Scientist: A glutamate sits in a loop of our target, the core domain of the NEDD8-conjugating enzyme Ubc12 from Dictyostelium discoideum, facing an antibody Fv.

The target is: PAELRAQKDIDEMEVPTGCAVSFKDTNDILNFNLSITPTDGLYQSATFQFTINIPSTYPYDPPKVHCDTLVYHPNIDLEGHVCLNILRQDWMPVLNIGTVIFGLMTLFLEPNPDDPLNKDAAQLMIDNKKTFEANVRQSLRGGYI

The starting antibody is: VH: QVQLQESGPGLVKPSETLSLTCTVSGFPETPNYIHWVRQAPGKGLEWLGVINTLGNKFYNTPFTSRLTISVDTSKNQFSLKLSSVTAADTAVYYCARLDWGAFAHWGQGTLVTVSS VL: EIVLTQSPDFQSVTPKEKVTITCRASQSIDNELHWYQQKPDQSPKLLIKHASTLESGIPSRFSGSGSGTDFTLTINSLEAEDAATYYCQQSYQSRLTFGQGTKLEIK

Predicted structure:
């Protein structure tokens, strides 16, 4: 059952520095919030909020992840969709919630222009990295581009 | 069932502030990204901006000085205020939501006329 | 800003005929182009997403094609209820834009 596997994953996982999990209902471990404050890189020191929904078919289907913070990032769109391969085609039941959290932190440490959701941002990252970086900094000050 | 519904006054005087509300229902507890789009009579569609339930927002460039979009999460309500209106701001105003880049969900729209 | 230019601005068409509407983007937008139908006093209705994917519930006489800068909406056998204004919209940039519209009338 999804609840037993999710509880085991949560109990055993090592949460990366800068990540925090919180539950709005302690009786509902399948639905929780995740905050990520990257410790390095372009997104350093900003905090990004995520909603994580664990399906009843877990671990055979991956967690559903939504970025609640509006962020200028090649792998996150204006709808809060997140492109991370292990959430889709690369998911395997041996993976766990800790792996997903680590993967999400890694997106902020190493944005991936090769499989984007914000294609304009990804193309800019390829074509003119300095301008991409300036756009990121502006967006973090509340000036989304 | 109704998922997006705009409301507000149908008539606003020039130089005053247009104020609209979008009430959202039937969505799960995940935060919403709500867009505002308007259409002047006989004209095309114009995107105004977007806001999420955390209050993060992005305005279309021509509107950055006059537009304020806000959210009241306790009521699942999103508000639009457009200051210093003129006849050019007469339009049907829609709130809408994307589905992978496309506007799959629209409110019914509300006409706002700017007239003395 | 990405400008979308539709052609024609309006067209008068006989039922059962094939109708083609085009949308040209001012820069490449890959497949990030979506088509809407709008009837008088109604909200726009999504027809085609990502250039060619038919939205659930839309009749199969509607189809879309294209990528990059040139996109086409096709109605293969026009029905009377297809009289409407049609818009394209891009989602390649965060600043979303619409084409100016194409009005179809029935002869």
């Amino acid at each position: 059952p999804a609840e037993l596997r999710a509880q085991k994953d949560i109990d055993e996982m090592e949460v990366p520095t800068g990540c925090a999990v919180s539950f709005k209902d302690t009786n509902d471990i399948l639905n929780f919030n995740l905050s990520i404050t990257p410790t390095d890189g372009l997104y350093q020191s900003a905090t990004f909020q995520f909603t994580i929904n664990i399906p009843s078919t877990y671990p055979y289907d991956p967690p559903k992840v939504h970025c609640d913070t509006l962020v200028y990032h090649p792998n996150i769109d204006l709808e809060g969709h997140v492109c991370l391969n292990i959430l889709r085609q690369d998911w395997m039941p041996v993976l766990n919630i800790g792996t997903v959290i680590f993967g999400l932190m890694t997106l902020f440490l190493e944005p991936n222009p090769d499989d984007p959701l914000n294609k304009d941002a990804a193309q800019l990252m390829i074509d003119n990295k300095k301008t991409f970086e300036a756009n990121v900094r502006q967006s973090l000050r509340g000036g989304y581009i | 069932q109704v998922q997006l519904q705009e409301s507000g006054p149908g008539l606003v005087k020039p130089s005053e502030t247009l104020s609209l509300t979008c009430t959202v229902s039937g969505f799960p507890e995940t935060p919403n990204y709500i867009h505002w789009v308007r259409q002047a009579p006989g004209k095309g569609l114009e995107w105004l901006g977007v806001i999420n339930t955390l209050g993060n927002k992005f305005y279309n460039t021509p509107f950055t000085s006059r537009l304020t979009i806000s959210v009241d999460t306790s009521k699942n309500q999103f508000s639009l205020k457009l200051s210093s209106v003129t006849a050019a701001d007469t339009a049907v105003y829609y709130c809408a939501r994307l589905d992978w880049g496309a506007f799959a969900h629209w409110g019914q729209g509300t006409l706002v006329t700017v007239s003395s | 800003e990405i400008v979308l230019t539709q052609s024609p601005d309006f067209q008068s068409v006989t039922p059962k005929e094939k109708v083609t509407i085009t949308c040209r983007a001012s820069q490449s937008i890959d497949n990030e182009l979506h088509w809407y139908q709008q009837k008088p006093d109604q909200s726009p209705k999504l027809l085609i997403k990502h250039a060619s994917t038919l939205e659930s519930g839309i009749p199969s006489r509607f189809s879309g094609s294209g990528s990059g800068t040139d996109f086409t909406l096709t109605i293969n056998s026009l029905e009377a209820e297809d009289a409407a204004t049609y818009y394209c919209q891009q989602s390649y940039q965060s600043r979303l834009t619409f084409g100016q519209g194409t009005k179809l009338e029935i002869k």

How do we compare its variants?

Colleague: Every structure and outcome here comes from computation, not measurement. Numbering is sequential along each chain, making that glutamate Glu79. Antibody residues are marked heavy or light, and unmarked ones are the target's. Each step edits the incumbent, the best design so far.

Scientist: Take heavy leucine 98 to histidine with light glutamate 32 to valine. What happens?

Colleague: Heavy Leu98, in CDR-H3, rests against Glu79, while light Glu32, in CDR-L1, forms a salt bridge with Lys119 on a helix. The variant is a far poorer predicted binder, with no reliable pose. Losing the charge pair may matter, but neither edit is isolated.

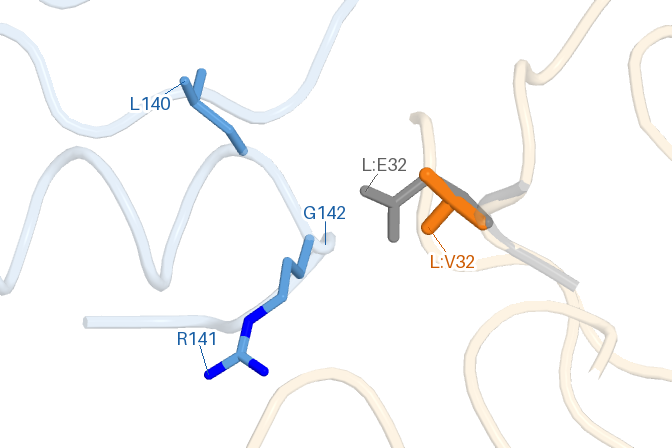
Light glutamate 32 to valine, with the old binder overlaid on the new pose, shows the old side chain gray, the new orange, and target Leu140, Arg141 and Gly142 blue. In every panel, a dashed line is a polar contact in that particular model; the discussion ignores those that don't recur across predictions.

Scientist: What about heavy phenylalanine 58 to tyrosine, light glutamate 32 to tyrosine and light glutamine 93 to asparagine?

Colleague: Heavy Phe58, in CDR-H2, touches Tyr144 and Ile145. Light Glu32 pairs with Lys119, and light Gln93, in CDR-L3, meets Asp120. Predicted binding is far poorer. The antibody's placement is too uncertain for contacts to explain why.

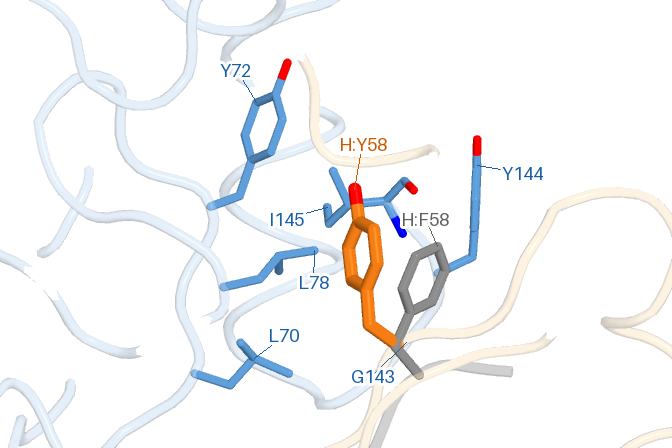
Heavy phenylalanine 58 to tyrosine appears with target Leu70, Tyr144 and Ile145.

Scientist: And heavy threonine 30 to serine, light aspartate 30 to leucine and light serine 94 to threonine?

Colleague: Heavy Thr30 touches Thr51, light Asp30 pairs with Lys119, and light Ser94 contacts Leu78 and hydrogen-bonds to Tyr144. The result is a comparable predicted binder, so the incumbent stays. Heavy Ser30 meets His66, light Leu30 touches Lys119 without a salt bridge, and light Thr94 contacts Leu78 and Ile145 and bonds to Asn118. Gains and losses plausibly cancel.

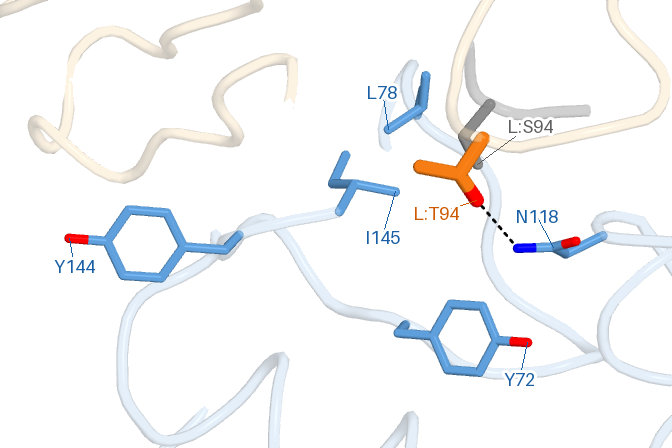
Light serine 94 to threonine appears with target Leu78, Asn118, Tyr144 and Ile145.

Scientist: How does heavy tryptophan 100 to tyrosine fare?

Colleague: The tryptophan lies against His81, with its backbone bonded to Glu79. The edit gives a poorer predicted binder. Tyrosine keeps both contacts, but others go, including light Asp30's salt bridge. Perhaps the smaller ring seats the antibody differently.

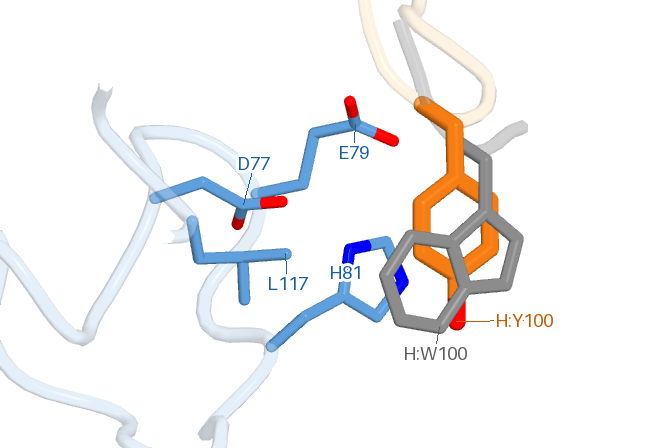
Heavy tryptophan 100 to tyrosine is drawn with target Glu79 and His81.

Scientist: Suppose we combine heavy asparagine 56 to serine with heavy leucine 98 to serine?

Colleague: Heavy Asn56 touches Leu70 and bonds to its backbone, while heavy Leu98 leans on Glu79. This is a far better predicted binder and becomes the incumbent. Heavy Ser56 keeps the Leu70 contacts and adds Thr69, heavy Ser98 hydrogen-bonds to Glu79, and heavy Tyr33 gains bonds to His66 and the Glu79 backbone. A small hydroxyl probably suits the carboxylate better than leucine does, though either edit could be responsible.

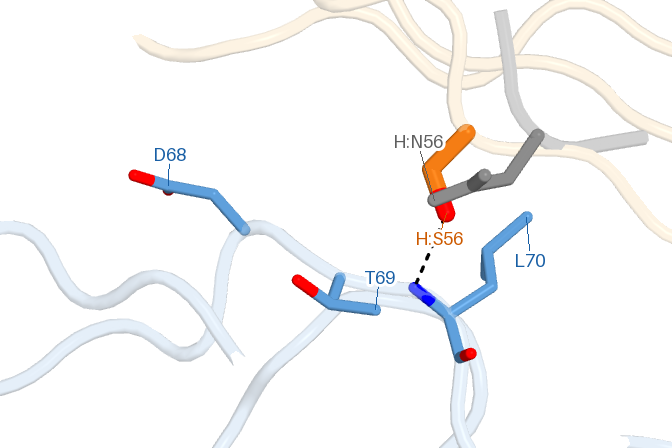
Heavy asparagine 56 to serine appears with target Asp68, Thr69 and Leu70.

Scientist: With both serines kept, what about heavy tyrosine 33 to arginine, heavy phenylalanine 58 to leucine and heavy tryptophan 100 to serine?

Colleague: Heavy Tyr33, in CDR-H1, sits among His66, Leu70, Leu78 and Glu79. Heavy Phe58 now covers a patch including Leu70, Val71, Leu78 and Ile145, and heavy Trp100 meets His81. The combination is a far poorer predicted binder, with no dependable pose. Removing these rings together probably strips away too much packing.

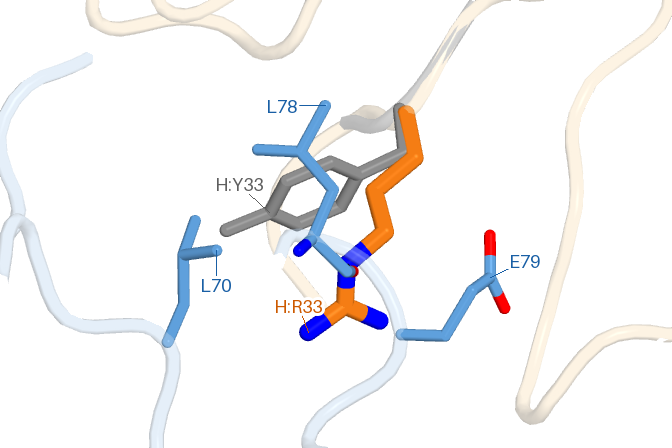
Heavy tyrosine 33 to arginine, with the old binder overlaid on the new pose, appears with target Leu70, Leu78 and Glu79.

Scientist: And heavy lysine 57 to serine with heavy tyrosine 59 to asparagine?

Colleague: Heavy Lys57 only grazes Leu70 and Gly143. Heavy Tyr59 lies against Tyr144 and bonds backbone to backbone with Gly143 and Ile145. Binding is predicted to be far poorer, and no clear placement emerges. Lost packing on Tyr144 is one possible cause.

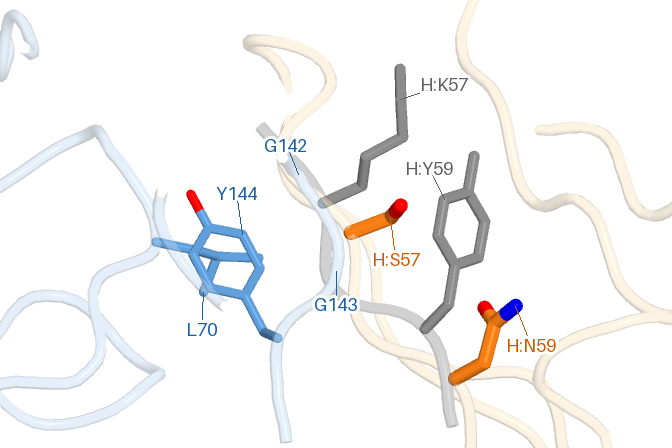
Heavy tyrosine 59 to asparagine and heavy lysine 57 to serine appear with target Leu70, Gly143 and Tyr144.

Scientist: This step joins heavy threonine 30 to valine, light glutamate 32 to aspartate and light glutamine 93 to serine. What follows?

Colleague: In the incumbent, neither heavy Thr30 nor light Glu32 touches the target consistently, while light Gln93 hydrogen-bonds to Asp120. We get a slightly better predicted binder, and all three edits carry forward. Light Ser93 keeps that bond, the other two still lack lasting contacts, and heavy Phe58 adds Tyr72. The contacts single out no edit as the cause.

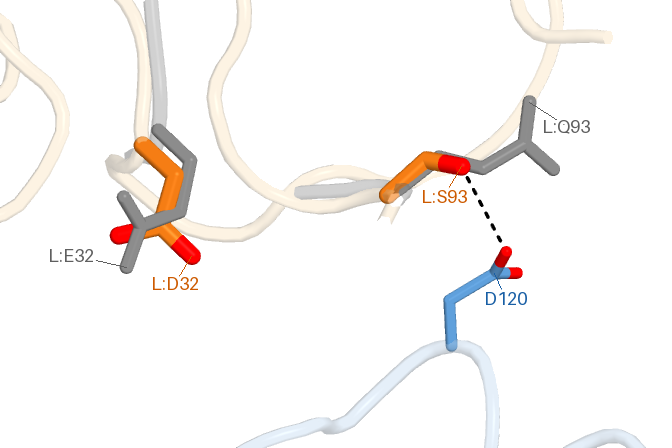
Light glutamine 93 to serine and light glutamate 32 to aspartate are shown with target Asp120.

Scientist: What does heavy tyrosine 33 to lysine do?

Colleague: The tyrosine bonds to His66 and the Glu79 backbone while nestling against Leu70 and Leu78. Its replacement makes a far poorer predicted binder. Lysine forms a salt bridge with Glu79, but that apparently cannot repay the lost packing and hydrogen bonds.

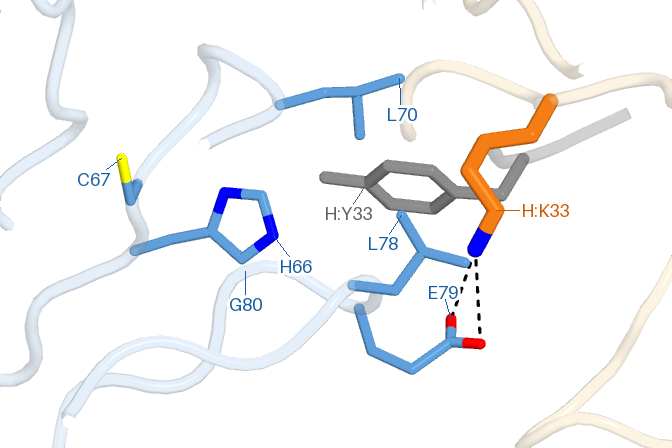
Heavy tyrosine 33 to lysine appears with target His66, Leu70, Leu78 and Glu79.

Scientist: And light arginine 95 to methionine?

Colleague: This CDR-L3 arginine hydrogen-bonds to the Ile145 backbone. The methionine version is a far poorer predicted binder. It merely brushes Ile145, and light Gln27 and light Ser93 lose their bonds to Asp120. Methionine's side chain cannot donate a hydrogen bond, which may unsettle the neighbouring loops.

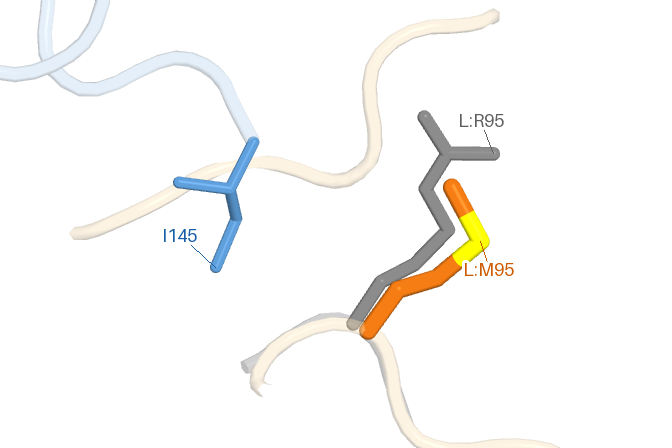
Light arginine 95 to methionine is drawn with target Ile145.

Scientist: How about heavy tyrosine 59 to isoleucine with light aspartate 30 to tyrosine?

Colleague: Heavy Tyr59 runs along Gly143 to Ile145, and light Asp30 pairs with Lys119. Together the edits yield a poorer predicted binder. Heavy Ile59 retains the backbone bonds and the Tyr144 contact, whereas light Tyr30 touches Lys119 without pairing charges. The missing salt bridge may contribute, though the earlier variant with light Leu30 loses it at no net cost.

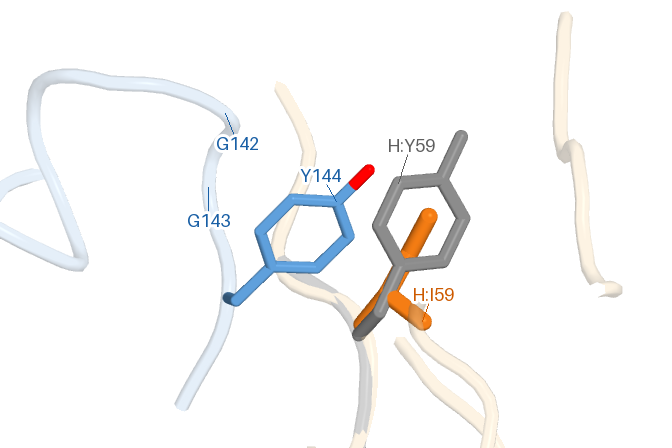
Heavy tyrosine 59 to isoleucine appears with target Gly142, Gly143 and Tyr144.

Scientist: What of heavy serine 56 to glutamine with heavy phenylalanine 58 to leucine?

Colleague: The serine fits against Thr69 and Leu70, and the phenylalanine spans the largely hydrophobic patch beside them. Modelled binding is far poorer, without a trustworthy pose. Glutamine may crowd the loop, or leucine may underfill the patch.

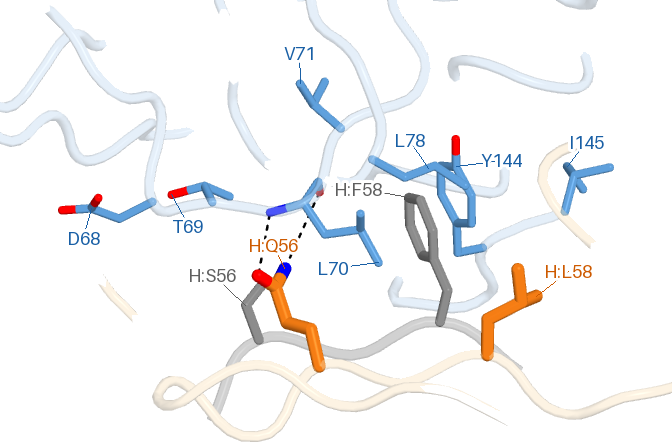
Heavy phenylalanine 58 to leucine and heavy serine 56 to glutamine appear with target Thr69, Leu70, Val71 and Leu78.

Scientist: And heavy leucine 54 to lysine?

Colleague: That CDR-H2 leucine rests on Asp68. A slightly better predicted binder results and takes over as incumbent. Lysine preserves the contact and adds a salt bridge, so its charge probably suits this acidic loop residue.

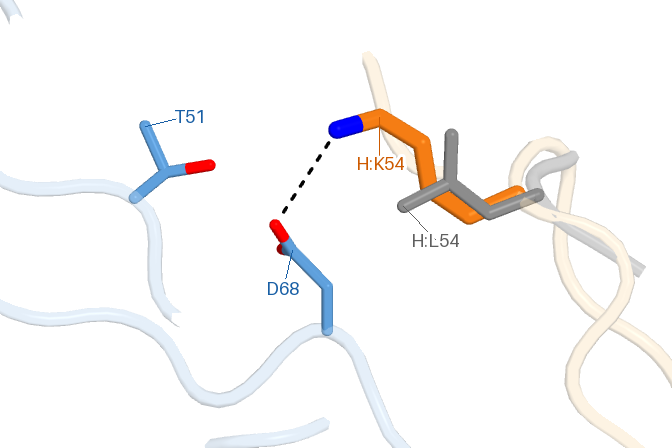
Heavy leucine 54 to lysine is shown with target Thr51 and Asp68.

Scientist: On this incumbent, how does heavy tyrosine 33 to lysine fare?

Colleague: The tyrosine still contacts His66, Leu70, Leu78 and Glu79. Again the variant is a far poorer predicted binder. Lysine pairs with Glu79 and bonds to the Leu78 backbone, but heavy Ser98 loses its Glu79 bond. The missing ring is the likely common cause.

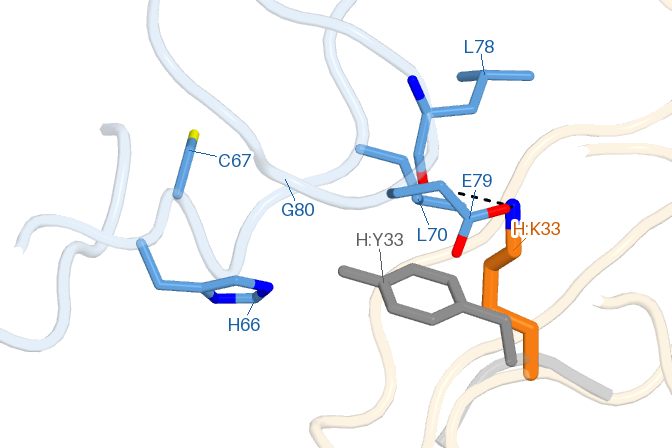
Heavy tyrosine 33 to lysine is drawn with target His66, Leu78 and Glu79.

Scientist: And heavy tyrosine 33 to arginine alone?

Colleague: It replaces the same ring, with its bonds to His66 and the Glu79 backbone. Predicted binding is far poorer. Arginine touches Leu70, Leu78 and Glu79 and bonds to the backbones of Cys67, Leu78 and Glu79, but misses His66, and heavy Trp100 loses its Glu79 bond. Tyrosine's shape seems to matter more than positive charge.

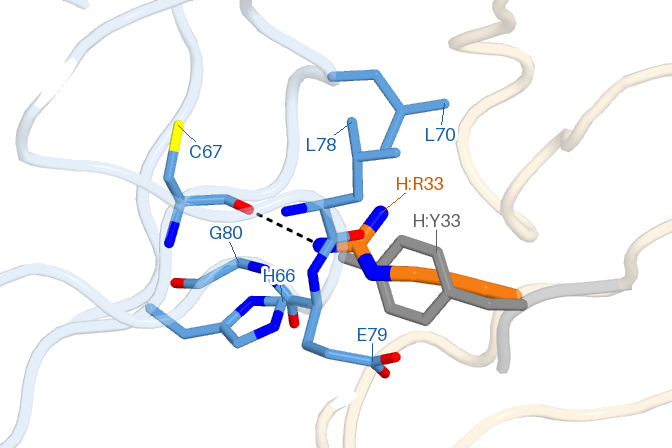
Heavy tyrosine 33 to arginine appears with target His66, Cys67, Leu78 and Glu79.

Scientist: Which design ranks highest overall?

Colleague: The one carrying heavy Val30, Lys54, Ser56 and Ser98, with light Asp32 and Ser93. It is a far better predicted binder than the start, with a confidently modelled interface.

Its sequence is: VH: QVQLQESGPGLVKPSETLSLTCTVSGFPEVPNYIHWVRQAPGKGLEWLGVINTKGSKFYNTPFTSRLTISVDTSKNQFSLKLSSVTAADTAVYYCARSDWGAFAHWGQGTLVTVSS VL: EIVLTQSPDFQSVTPKEKVTITCRASQSIDNDLHWYQQKPDQSPKLLIKHASTLESGIPSRFSGSGSGTDFTLTINSLEAEDAATYYCQQSYSSRLTFGQGTKLEIK

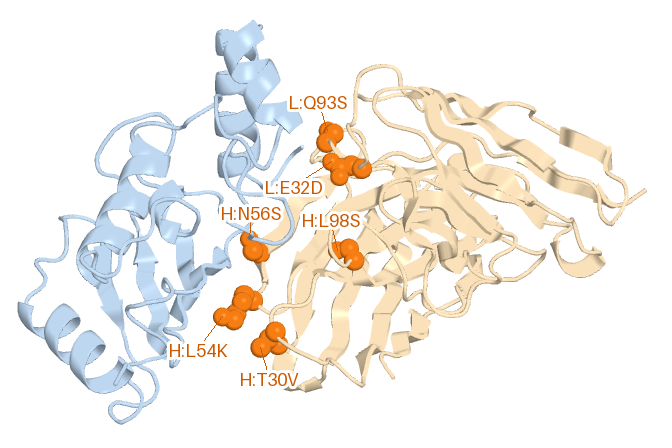
The whole final complex shows the target pale blue, the binder pale orange, and side chains differing from the start as orange spheres.

Scientist: So what does this target want from a binder?

Colleague: The predictions favor aromatic rings against its loops: heavy Tyr33 between His66 and Leu78, heavy Trp100 on His81 and, judging from combined edits, heavy Phe58 on the Leu70 patch and heavy Tyr59 on Tyr144. Around these they favor small hydrogen-bonding side chains, with heavy Ser56 at Leu70 and heavy Ser98 at Glu79 supported as a pair. Heavy Lys54 opposite Asp68 adds a little. Light Arg95 is worth keeping near Ile145, while light Asp30 and light Ser93 give Lys119 and Asp120 polar partners.

They disfavor shrinking heavy Trp100 to tyrosine, putting methionine at light 95, and trading heavy Tyr33 for a positive charge, even one that pairs with Glu79.